Target, an aspartate kinase from Chloroflexota (possibly just one domain of it): MRLHPDLCHATLRATAEHYIGGCSVVKKVRIGGMMHSSGLAMVGVLAMPSRPGLAGKILSTLGEHSINVPFIVQIVDQNGHDHVVFCVSSPDLSAVLDLLQDVRYEVQAKEVVHETNVGTVSIFGPDFRQRPGIAGQMFAALGRVGINIKAISTSMSTITCVIQGDRVRDALKALEETFEFPC

Starting binder, a 122-residue nanobody: QVQLQESGGGLVQAGGSLRLSCAASGTIVSIVNSGWYRQAPGKEREFVATINVFAITEYADSVKGRFTISRDNAKNTVYLQMNSLKPEDTAVYYCAVDLRPFNQDPDDFDYWGQGTQVTVSS

Folding the sequences together gives this model.
């Protein structure tokens, strides 16, 4: 119901609904920038025993065949099994799946799965570990536009989400509306 | 063209147990994400349990500790073990499956079963 001239003093501790006679300015959180990729496929090597070296065997095999892996995460489930999920360029997918036919047995994975037409969106900035609300704001922004996050990877300076490839532009728009960038 | 057939429903006394099965057939790749939902008369369908491609499970608060979802990929079958049943658990139970391994959106399943009735008497 608020007509809204800004109520600056209330922004720090108050809700936006009571701005008669004052102002409030909600400022976007500043970050260093965004990155994105498209034209990827997502591959999972699932339910390996939790034994050292198995994920390394997968990555070494891909590297020996000059396959770039721009995104990778490893997940340990409640049964003590390891899962490796990674992205590759769509043109590399067929070669990757062929390589994994043999590698699957070497690493004792129960299954290899894949999904085509994925992309990534990333935000980066200084020391995100010290700014715990940043990841939540990114995920909320994607949620507001109905974007399903397939996987997340975080580092000190980067948060990357794997999403459906056709939604990358929608994701970038939502993040631009949420964060302030230098340029 | 996947067909889902639930089984294992029926009438049971309060405190009893049932095990529901959901067998997938037709033009099948592996079942990777699965869920059970239920609908009581006059109510909306509600979430009961899910199991994802990584075998990570989630449960509605009302069933935690009593129900267990599991999957047998060799049989393309999803199970719901229901223990300590209460009259409030009376509903038609639906299985749902997803062939998209990395879909994390709840309630966004490719295929749904026709349902099996579970009736828990006092």
């Amino acid at each position: 119901m608020r007509l809204h001239p800004d109520l600056c003093h209330a922004t720090l501790r108050a809700t936006a609904e009571h701005y008669i006679g004052g102002c409030s300015v909600v400022k976007k959180v500043r970050i260093g920038g965004m990155m994105h990729s498209s034209g990827l496929a997502m591959v999972g090597v699932l339910a390996m025993p939790s034994r050292p070296g198995l994920a390394g065997k997968i990555l070494s095999t891909l590297g020996e065949h000059s396959i770039n892996v721009p995104f990778i995460v490893q997940i340990v489930d409640q049964n003590g099994h390891d899962h490796v999920v990674f992205c590759v360029s769509s043109p590399d997918l067929s070669a990757v799946l062929d390589l994994l036919q043999d590698v699957r047995y070497e690493v004792q994975a129960k299954e290899v799965v894949h999904e085509t037409n994925v992309g990534t969106v990333s935000i980066f900035g200084p020391d995100f570990r010290q700014r715990p609300g940043i990841a939540g704001q990114m995920f909320a922004a994607l949620g507001r536009v109905g974007i399903n996050i397939k996987a997340i990877s975080t580092s000190m300076s980067t948060i990357t989400c794997v999403i459906q490839g056709d939604r990358v532009r929608d994701a970038l728009k939502a993040l631009e509306e949420t964060f302030e960038f230098p340029c | 063209q996947v067909q889902l057939q639930e089984s294992g429903g029926g009438l049971v006394q309060a405190g009893g147990s049932l095990r529901l099965s959901c067998a997938a057939s037709g033009t099948i790749v592996s079942i990777v994400n699965s869920g059970w939902y239920r609908q009581a008369p006059g109510k909306e369908r509600e979430f009961v349990a899910t199991i994802n491609v990584f075998a990570i499970t989630e449960y509605a608060d009302s069933v935690k500790g009593r129900f267990t979802i599991s999957r047998d990929n060799a049989k393309n079958t999803v199970y719901l073990q229901m223990n300590s049943l209460k009259p409030e658990d009376t509903a038609v139970y639906y299985c749902a499956v997803d062939l998209r391994p990395f879909n994390q959106d709840p309630d966004d399943f490719d295929y749904w079963g026709q349902g099996t009735q579970v009736t828990v008497s006092s």

The site is mostly β-strand. It offers the target's hydrophobic Met42, Leu46, Ile75, Val85 and Val113, charged residues such as Glu111, Glu115 and Lys150, and loops carrying Gln78 and Asn148. Numbering is sequential along each chain, with no antibody scheme applied.

In the starting nanobody, Ser30 of CDR1 hydrogen-bonds to the target's Glu111. In CDR2, Phe54 rests against target Leu46, Ile75, His83 and Val85, and Ala55 makes a backbone hydrogen bond to Gln78. CDR3 places Pro101 on target Val113, Phe102 between Met42 and the Val113–Glu115 stretch, and Asn103, Gln104 and Asp105 by Asn148.

All structures and binding changes here come from a model's assessment of each variant's interface, and none is measured. Every mutation is in the nanobody, and each trial is compared with the best design so far, called the reference.

Trial 1 combines Ser30→Asp, Phe102→Ala and Asn103→Asp, for a large predicted loss. The model can no longer place the nanobody with confidence. Phe102 had touched the target's Met42, Val43, Gly44, Val85, Val113, His114, Glu115 and Lys150, with a backbone hydrogen bond to Glu115, and a methyl group cannot cover that surface. Asp30 also puts a negative charge where serine bonded to Glu111, and Asp103 alters the group that bonded to Asn148. Any of these could contribute.

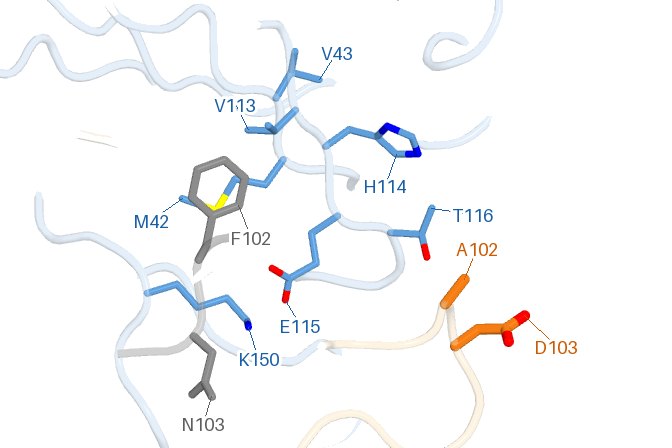
Phe102→Ala and Asn103→Asp overlaid on the earlier pose near Met42, Glu115 and Lys150, with old side chains gray, new ones orange and target residues blue. These views use one predicted model apiece and draw its polar contacts as dashes; the text follows the consensus of the predictions, so the two can differ.

In trial 2, with Val32→Leu, Val53→Thr and Arg100→Ala, the modelled interface deteriorates sharply. No reliable binding mode emerges. The old residues were all peripheral: Val32 grazed the target's Val113, Val53 grazed Leu46 and Val113, and Arg100 just reached Glu115. Such light contacts don't explain the result, though the mutations might disturb how the loops are supported.

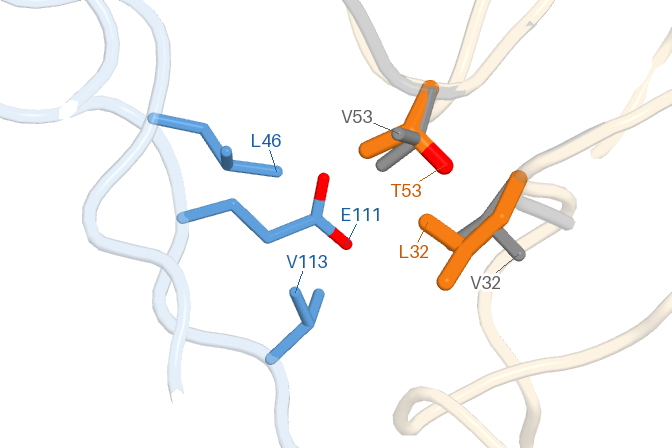
Val53→Thr and Val32→Leu on the earlier pose, near target Leu46, Glu111 and Val113.

Trial 3 is Gln104→Met, and the prediction is essentially unchanged. Glutamine made a backbone hydrogen bond to the target's Asn148 and lay against Lys150, whereas methionine only brushes Asn148, Ile149 and Lys150. Those glutamine contacts seem dispensable in this design, and the nanobody keeps Gln104.

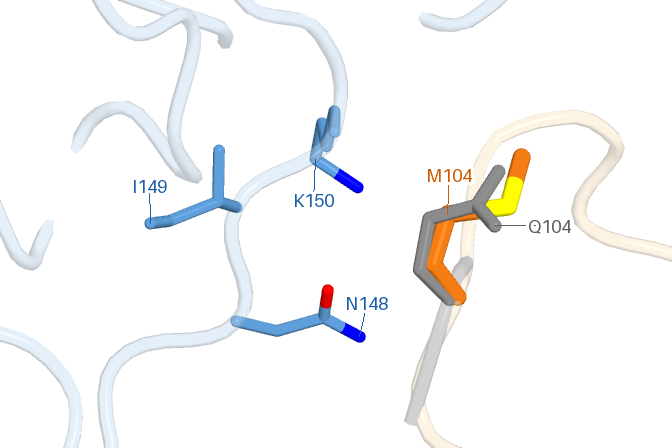
Gln104→Met beside target Asn148, Ile149 and Lys150.

Trial 4 makes Phe102→Val alone, and the predicted loss is large. The model finds no convincing placement. Valine is hydrophobic, but it is short and branches next to the backbone, so it probably cannot span the surface from target Met42 to Val113 as the ring does.

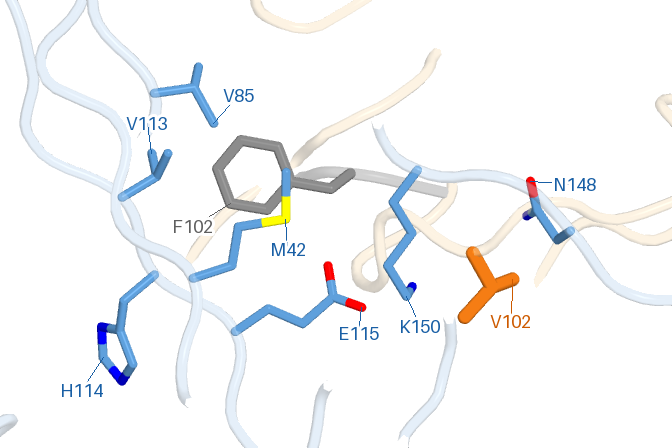
Phe102→Val on the earlier pose, among target Met42, Val85, Val113 and Glu115.

With Phe102→Trp in trial 5, the modelled interface deteriorates severely. Again there is no trustworthy complex to inspect. Tryptophan keeps the aromatic character but adds a second ring. Alongside the valine result, this suggests a space of limited size, with the target's Gly44, which has no side chain, perhaps leaving just enough room for phenylalanine.

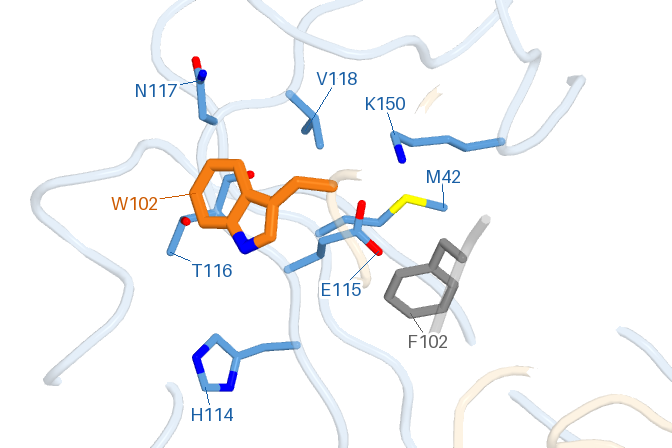
Phe102→Trp on the earlier pose, near target Met42, His114, Glu115 and Lys150.

Trial 6 brings Ile28→Thr, Leu99→Pro and Pro106→Arg, and the modelled interface improves. None of these positions, one in CDR1 and two in CDR3, makes a lasting contact with the target before or after. The new contacts appear elsewhere: the nanobody's Ser30 settles against target Glu111, Ile31 against Val113, and Val53 against Leu46.

Proline restricts the backbone, so adding one and removing another may change the shapes CDR3 prefers, while Thr28 could subtly shift CDR1. That is an inference, and no single mutation can be credited. All three are carried forward in the new reference.

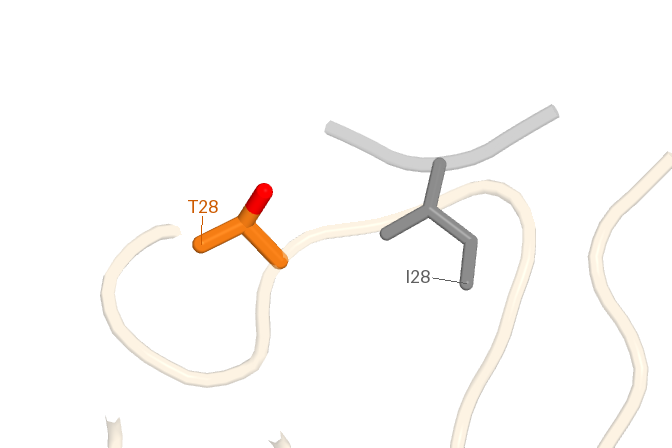
Ile28→Thr, with the old binder laid onto the new pose and no target residue close enough to draw.

Trial 7 applies Phe54→Tyr, Arg100→Leu and Pro101→Glu, giving a heavy predicted loss. The nanobody's position becomes uncertain. In the reference, Phe54 sits among target Leu46, Ile75, His83 and Val85, with a backbone hydrogen bond to His83, and tyrosine adds a hydroxyl to that largely nonpolar setting. Pro101 rests on Val113 and Glu115, so glutamate would bring like charges together just as the nearby Arg100 loses its positive charge. The trial cannot separate these effects.

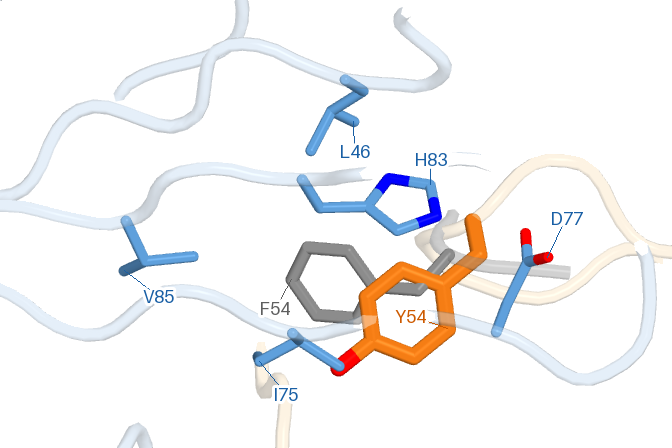
Phe54→Tyr among target Leu46, Ile75, Asp77, His83 and Val85.

Phe54→Met, Arg100→Leu and Phe102→Asn make up trial 8, where the modelled interface is much poorer. No dependable pose remains. Both contacting phenyl rings are gone, along with the arginine that skimmed target Glu115. Given the earlier single mutations, a small polar amide at 102 could be enough to explain this, so we learn little about Met54 or Leu100.

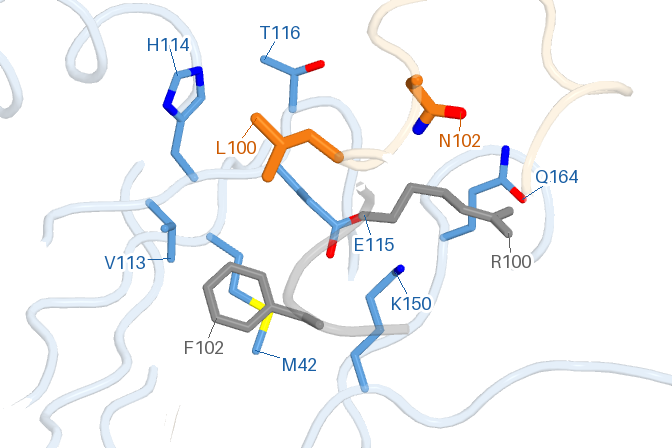
Phe102→Asn and Arg100→Leu on the earlier pose, near target Met42, Glu115 and Lys150.

Trial 9, Phe102→Ile, produces a large predicted loss. The model cannot settle on a complex. Isoleucine is bigger than valine and very hydrophobic, but it is still branched and has no flat face. The surface around target Met42, Val85 and Val113 appears to select for shape as well as hydrophobicity.

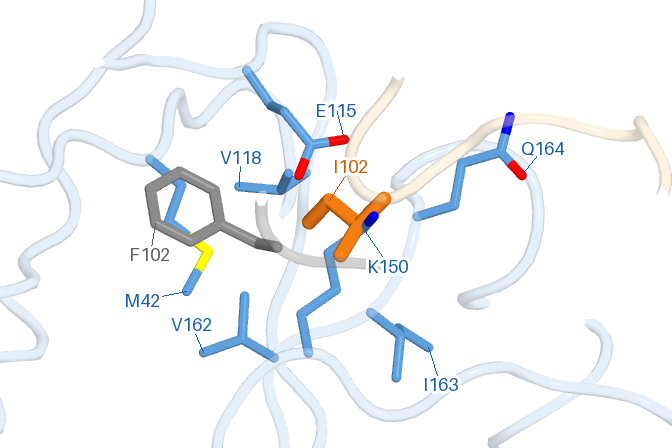
Phe102→Ile on the earlier pose, near target Met42, Glu115, Val118 and Lys150.

Trial 10 changes Ile31→Arg in CDR1, for a predicted gain. Isoleucine lay against the target's Glu111 and Val113. Arginine keeps both contacts and adds a salt bridge to Glu111. It plausibly suits this spot because its hydrocarbon stem can lie along valine while its charged tip meets the carboxylate.

CDR3 adjusts too: Gln104 trades its packing against target Lys150 for a hydrogen bond to that residue's backbone, and Asn103 loses its hydrogen bond to Asn148. The reference now includes Arg31.

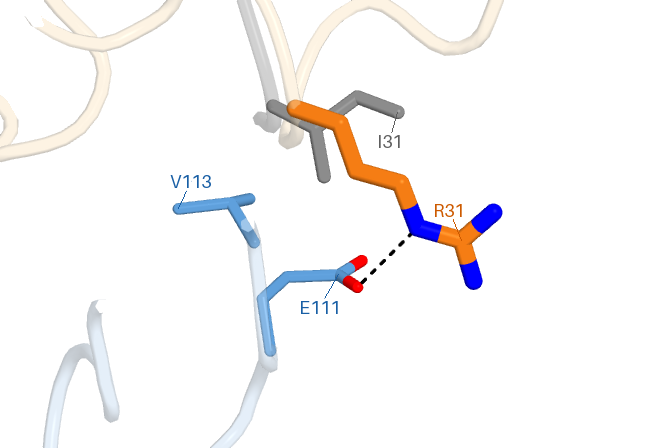
Ile31→Arg beside target Glu111 and Val113.

Arg31→Lys, in trial 11, leaves the modelled interface about level. Lysine still lies against target Glu111 and Val113, although no salt bridge is seen. That particular bond may therefore matter less than having a long, positively charged side chain near the glutamate. Arg31 stays.

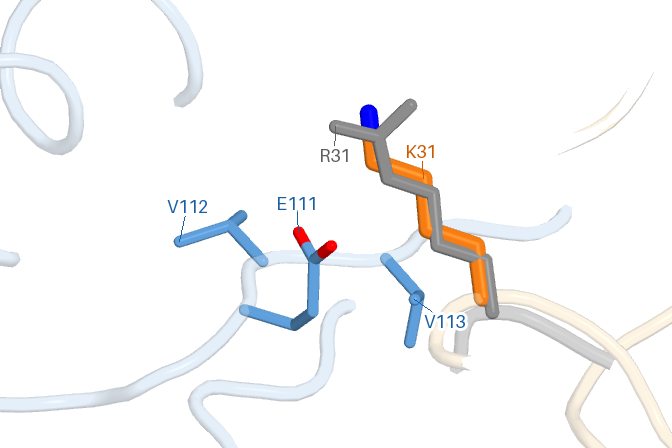
Arg31→Lys beside target Glu111, Val112 and Val113.

Trial 12 is Asn103→Ile, and the modelled interface deteriorates greatly. This time the complex is still placed. Asparagine made only glancing contact with target Glu115, Asn148 and Lys150, and isoleucine retains just the touch on Glu115. Next door, the nanobody's Gln104 loses its hydrogen bond to the Lys150 backbone.

These changes seem small for such a drop. Asparagine tolerates backbone angles that isoleucine disfavors, so it may help hold the turn that presents Phe102, and it also better suits the polar surroundings.

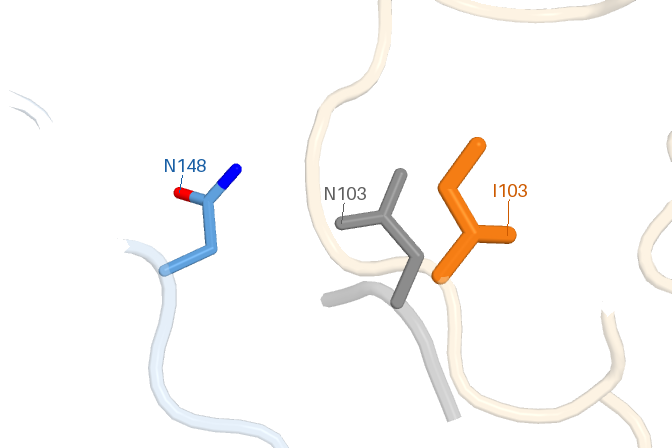
Asn103→Ile near target Asn148.

In trial 13, Ser30→Asn, Val53→Asp and Phe102→Asn together bring a steep predicted loss. The model offers no credible arrangement of the two proteins. Asn30 replaces the hydroxyl that bonded to target Glu111, Asp53 puts a charge where valine met Leu46, and Asn102 removes the ring. The last could account for the result alone, which leaves the other two unresolved.

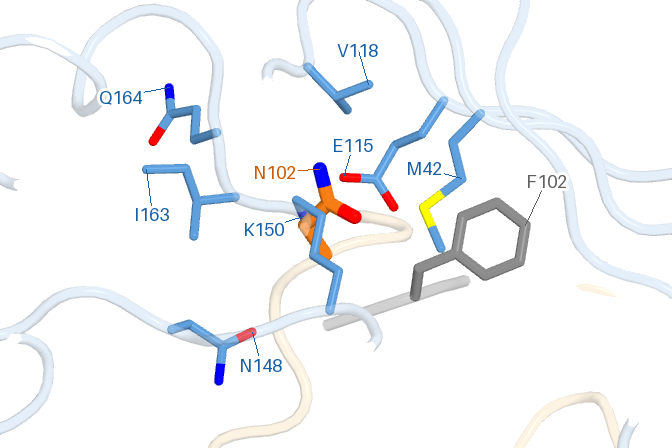
Phe102→Asn on the earlier pose, near target Met42, Glu115, Asn148 and Lys150.

Trial 14 pairs Arg31→Asn with Pro101→Gln and Gln104→Asn, and the modelled interface deteriorates badly. Its geometry is too uncertain to read new contacts from. Asn31 cannot form arginine's salt bridge to target Glu111, Gln101 lacks the rigid ring that sat on Val113 and Glu115, and Asn104 shortens the residue that bonded to Asn148 and Lys150. How the cost divides among them is unknown.

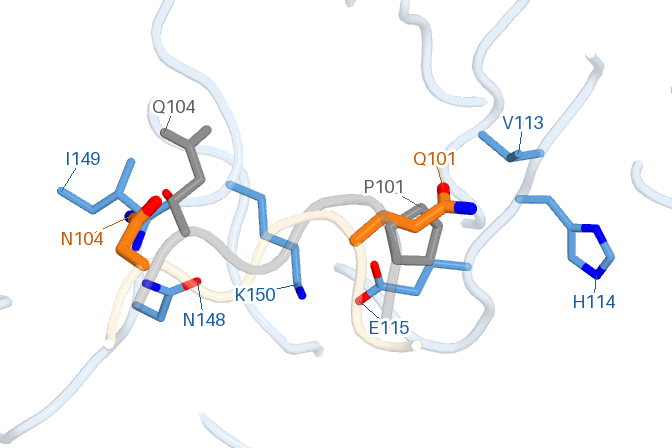
Pro101→Gln and Gln104→Asn on the earlier pose, near target Val113, Glu115, Asn148 and Lys150.

Arg31→His, Ile56→Tyr and Arg100→Ala give a predicted loss in trial 15. Histidine keeps the contacts with target Glu111 and Val113, but a hydrogen bond replaces the salt bridge. In CDR2, Ile56 grazed target Ile75 and Gln78, while tyrosine grazes only Gln78. Ala100 remains lightly in touch with Glu115, and the nanobody's Asn103 regains its hydrogen bond to Asn148.

Histidine is mostly neutral, so two positive charges are removed near target glutamates. That is a reasonable explanation, although no mutation is isolated. The result does show that the modelled pose can survive without Arg100.

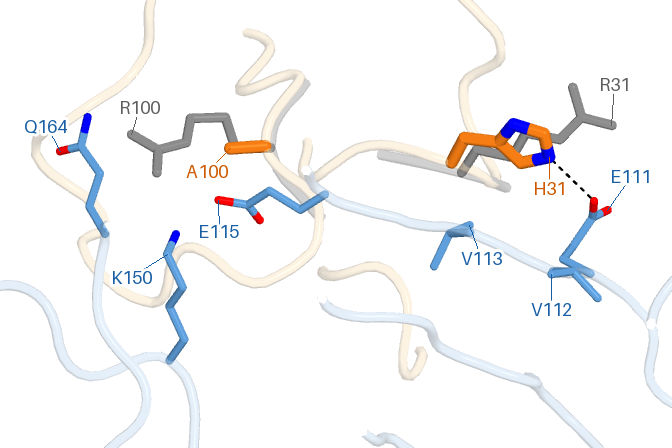
Arg31→His and Arg100→Ala near target Glu111, Val113 and Glu115.

Trial 16 makes Pro101→Leu by itself, and a large predicted loss follows. The model loses confidence in where the nanobody sits. Leucine could in principle supply hydrophobic contact with target Val113, so proline's compact shape or its backbone constraint, immediately before Phe102, is probably what counts. This fits the glutamate and glutamine variants too, though both carried other mutations.

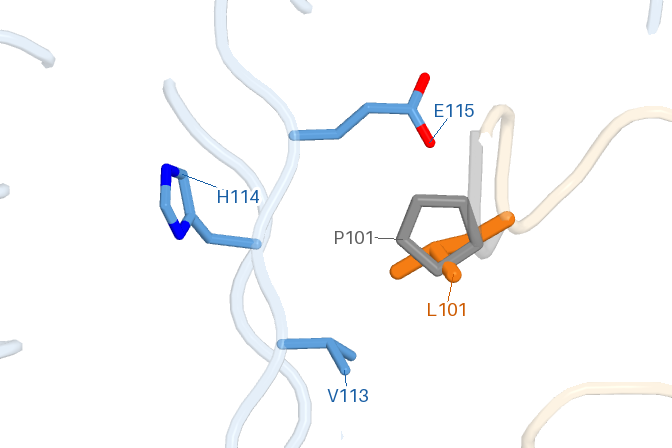
Pro101→Leu on the earlier pose, beside target Val113, His114 and Glu115.

With Phe54→Thr in trial 17, the modelled interface holds roughly steady. Threonine gives up target Leu46 and Val85 but keeps Ile75, His83 and the backbone hydrogen bond to His83. The nanobody's Ala55 gains contact with Asp77, while Pro101 loses contact with Glu115. Despite its broad contacts, the ring at 54 appears replaceable, so the losses with Tyr54 and Met54 may well have come from the accompanying mutations. The reference keeps Phe54.

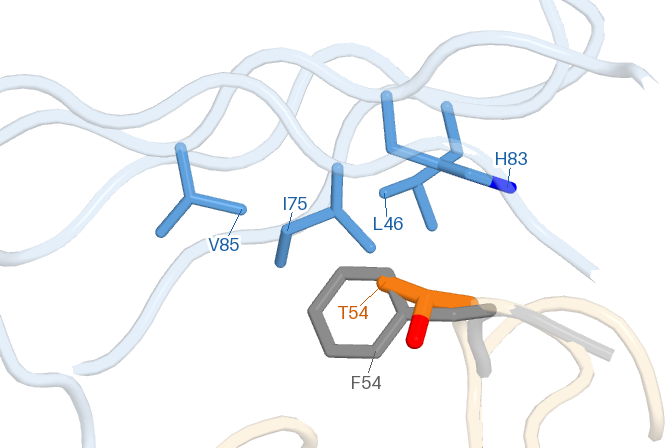
Phe54→Thr among target Leu46, Ile75, His83 and Val85.

The best design overall is the one from trial 10, carrying Ile28→Thr, Ile31→Arg, Leu99→Pro and Pro106→Arg. It represents a large predicted gain over the start, with an interface modelled at moderate confidence.

Final sequence: QVQLQESGGGLVQAGGSLRLSCAASGTTVSRVNSGWYRQAPGKEREFVATINVFAITEYADSVKGRFTISRDNAKNTVYLQMNSLKPEDTAVYYCAVDPRPFNQDRDDFDYWGQGTQVTVSS

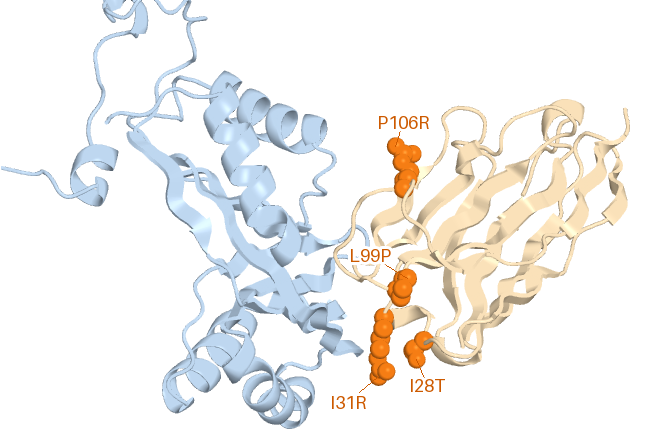
The whole final complex, with the target pale blue, the binder pale orange and side chains that differ from the start shown as orange spheres.

For this target, the predictions favor a CDR3 built around Pro101, Phe102 and Asn103. Position 102 wants phenylalanine against the target's Met42, Gly44, Val85 and Val113–Glu115 stretch, so avoid both branched aliphatic residues and the larger tryptophan. Keep proline at 101 and the small polar asparagine at 103, since a bulky hydrophobic replacement at either brings a large predicted loss.

In CDR1, the predictions favor a long, positive side chain at 31, arginine or lysine, lying across target Val113 and Glu111. Ser30 beside Glu111 and Val53 against Leu46 are sensible to retain, though neither was mutated alone. Thr28, Pro99 and Arg106 are favored as a set, apparently acting indirectly. There is more freedom at 54, where threonine serves about as well as phenylalanine and keeps the backbone bond to target His83, and at 104, where methionine was tolerated in the starting design. Be wary of adding negative charge or removing positive charge near the target's Glu111 and Glu115, though that caution rests on combined mutations.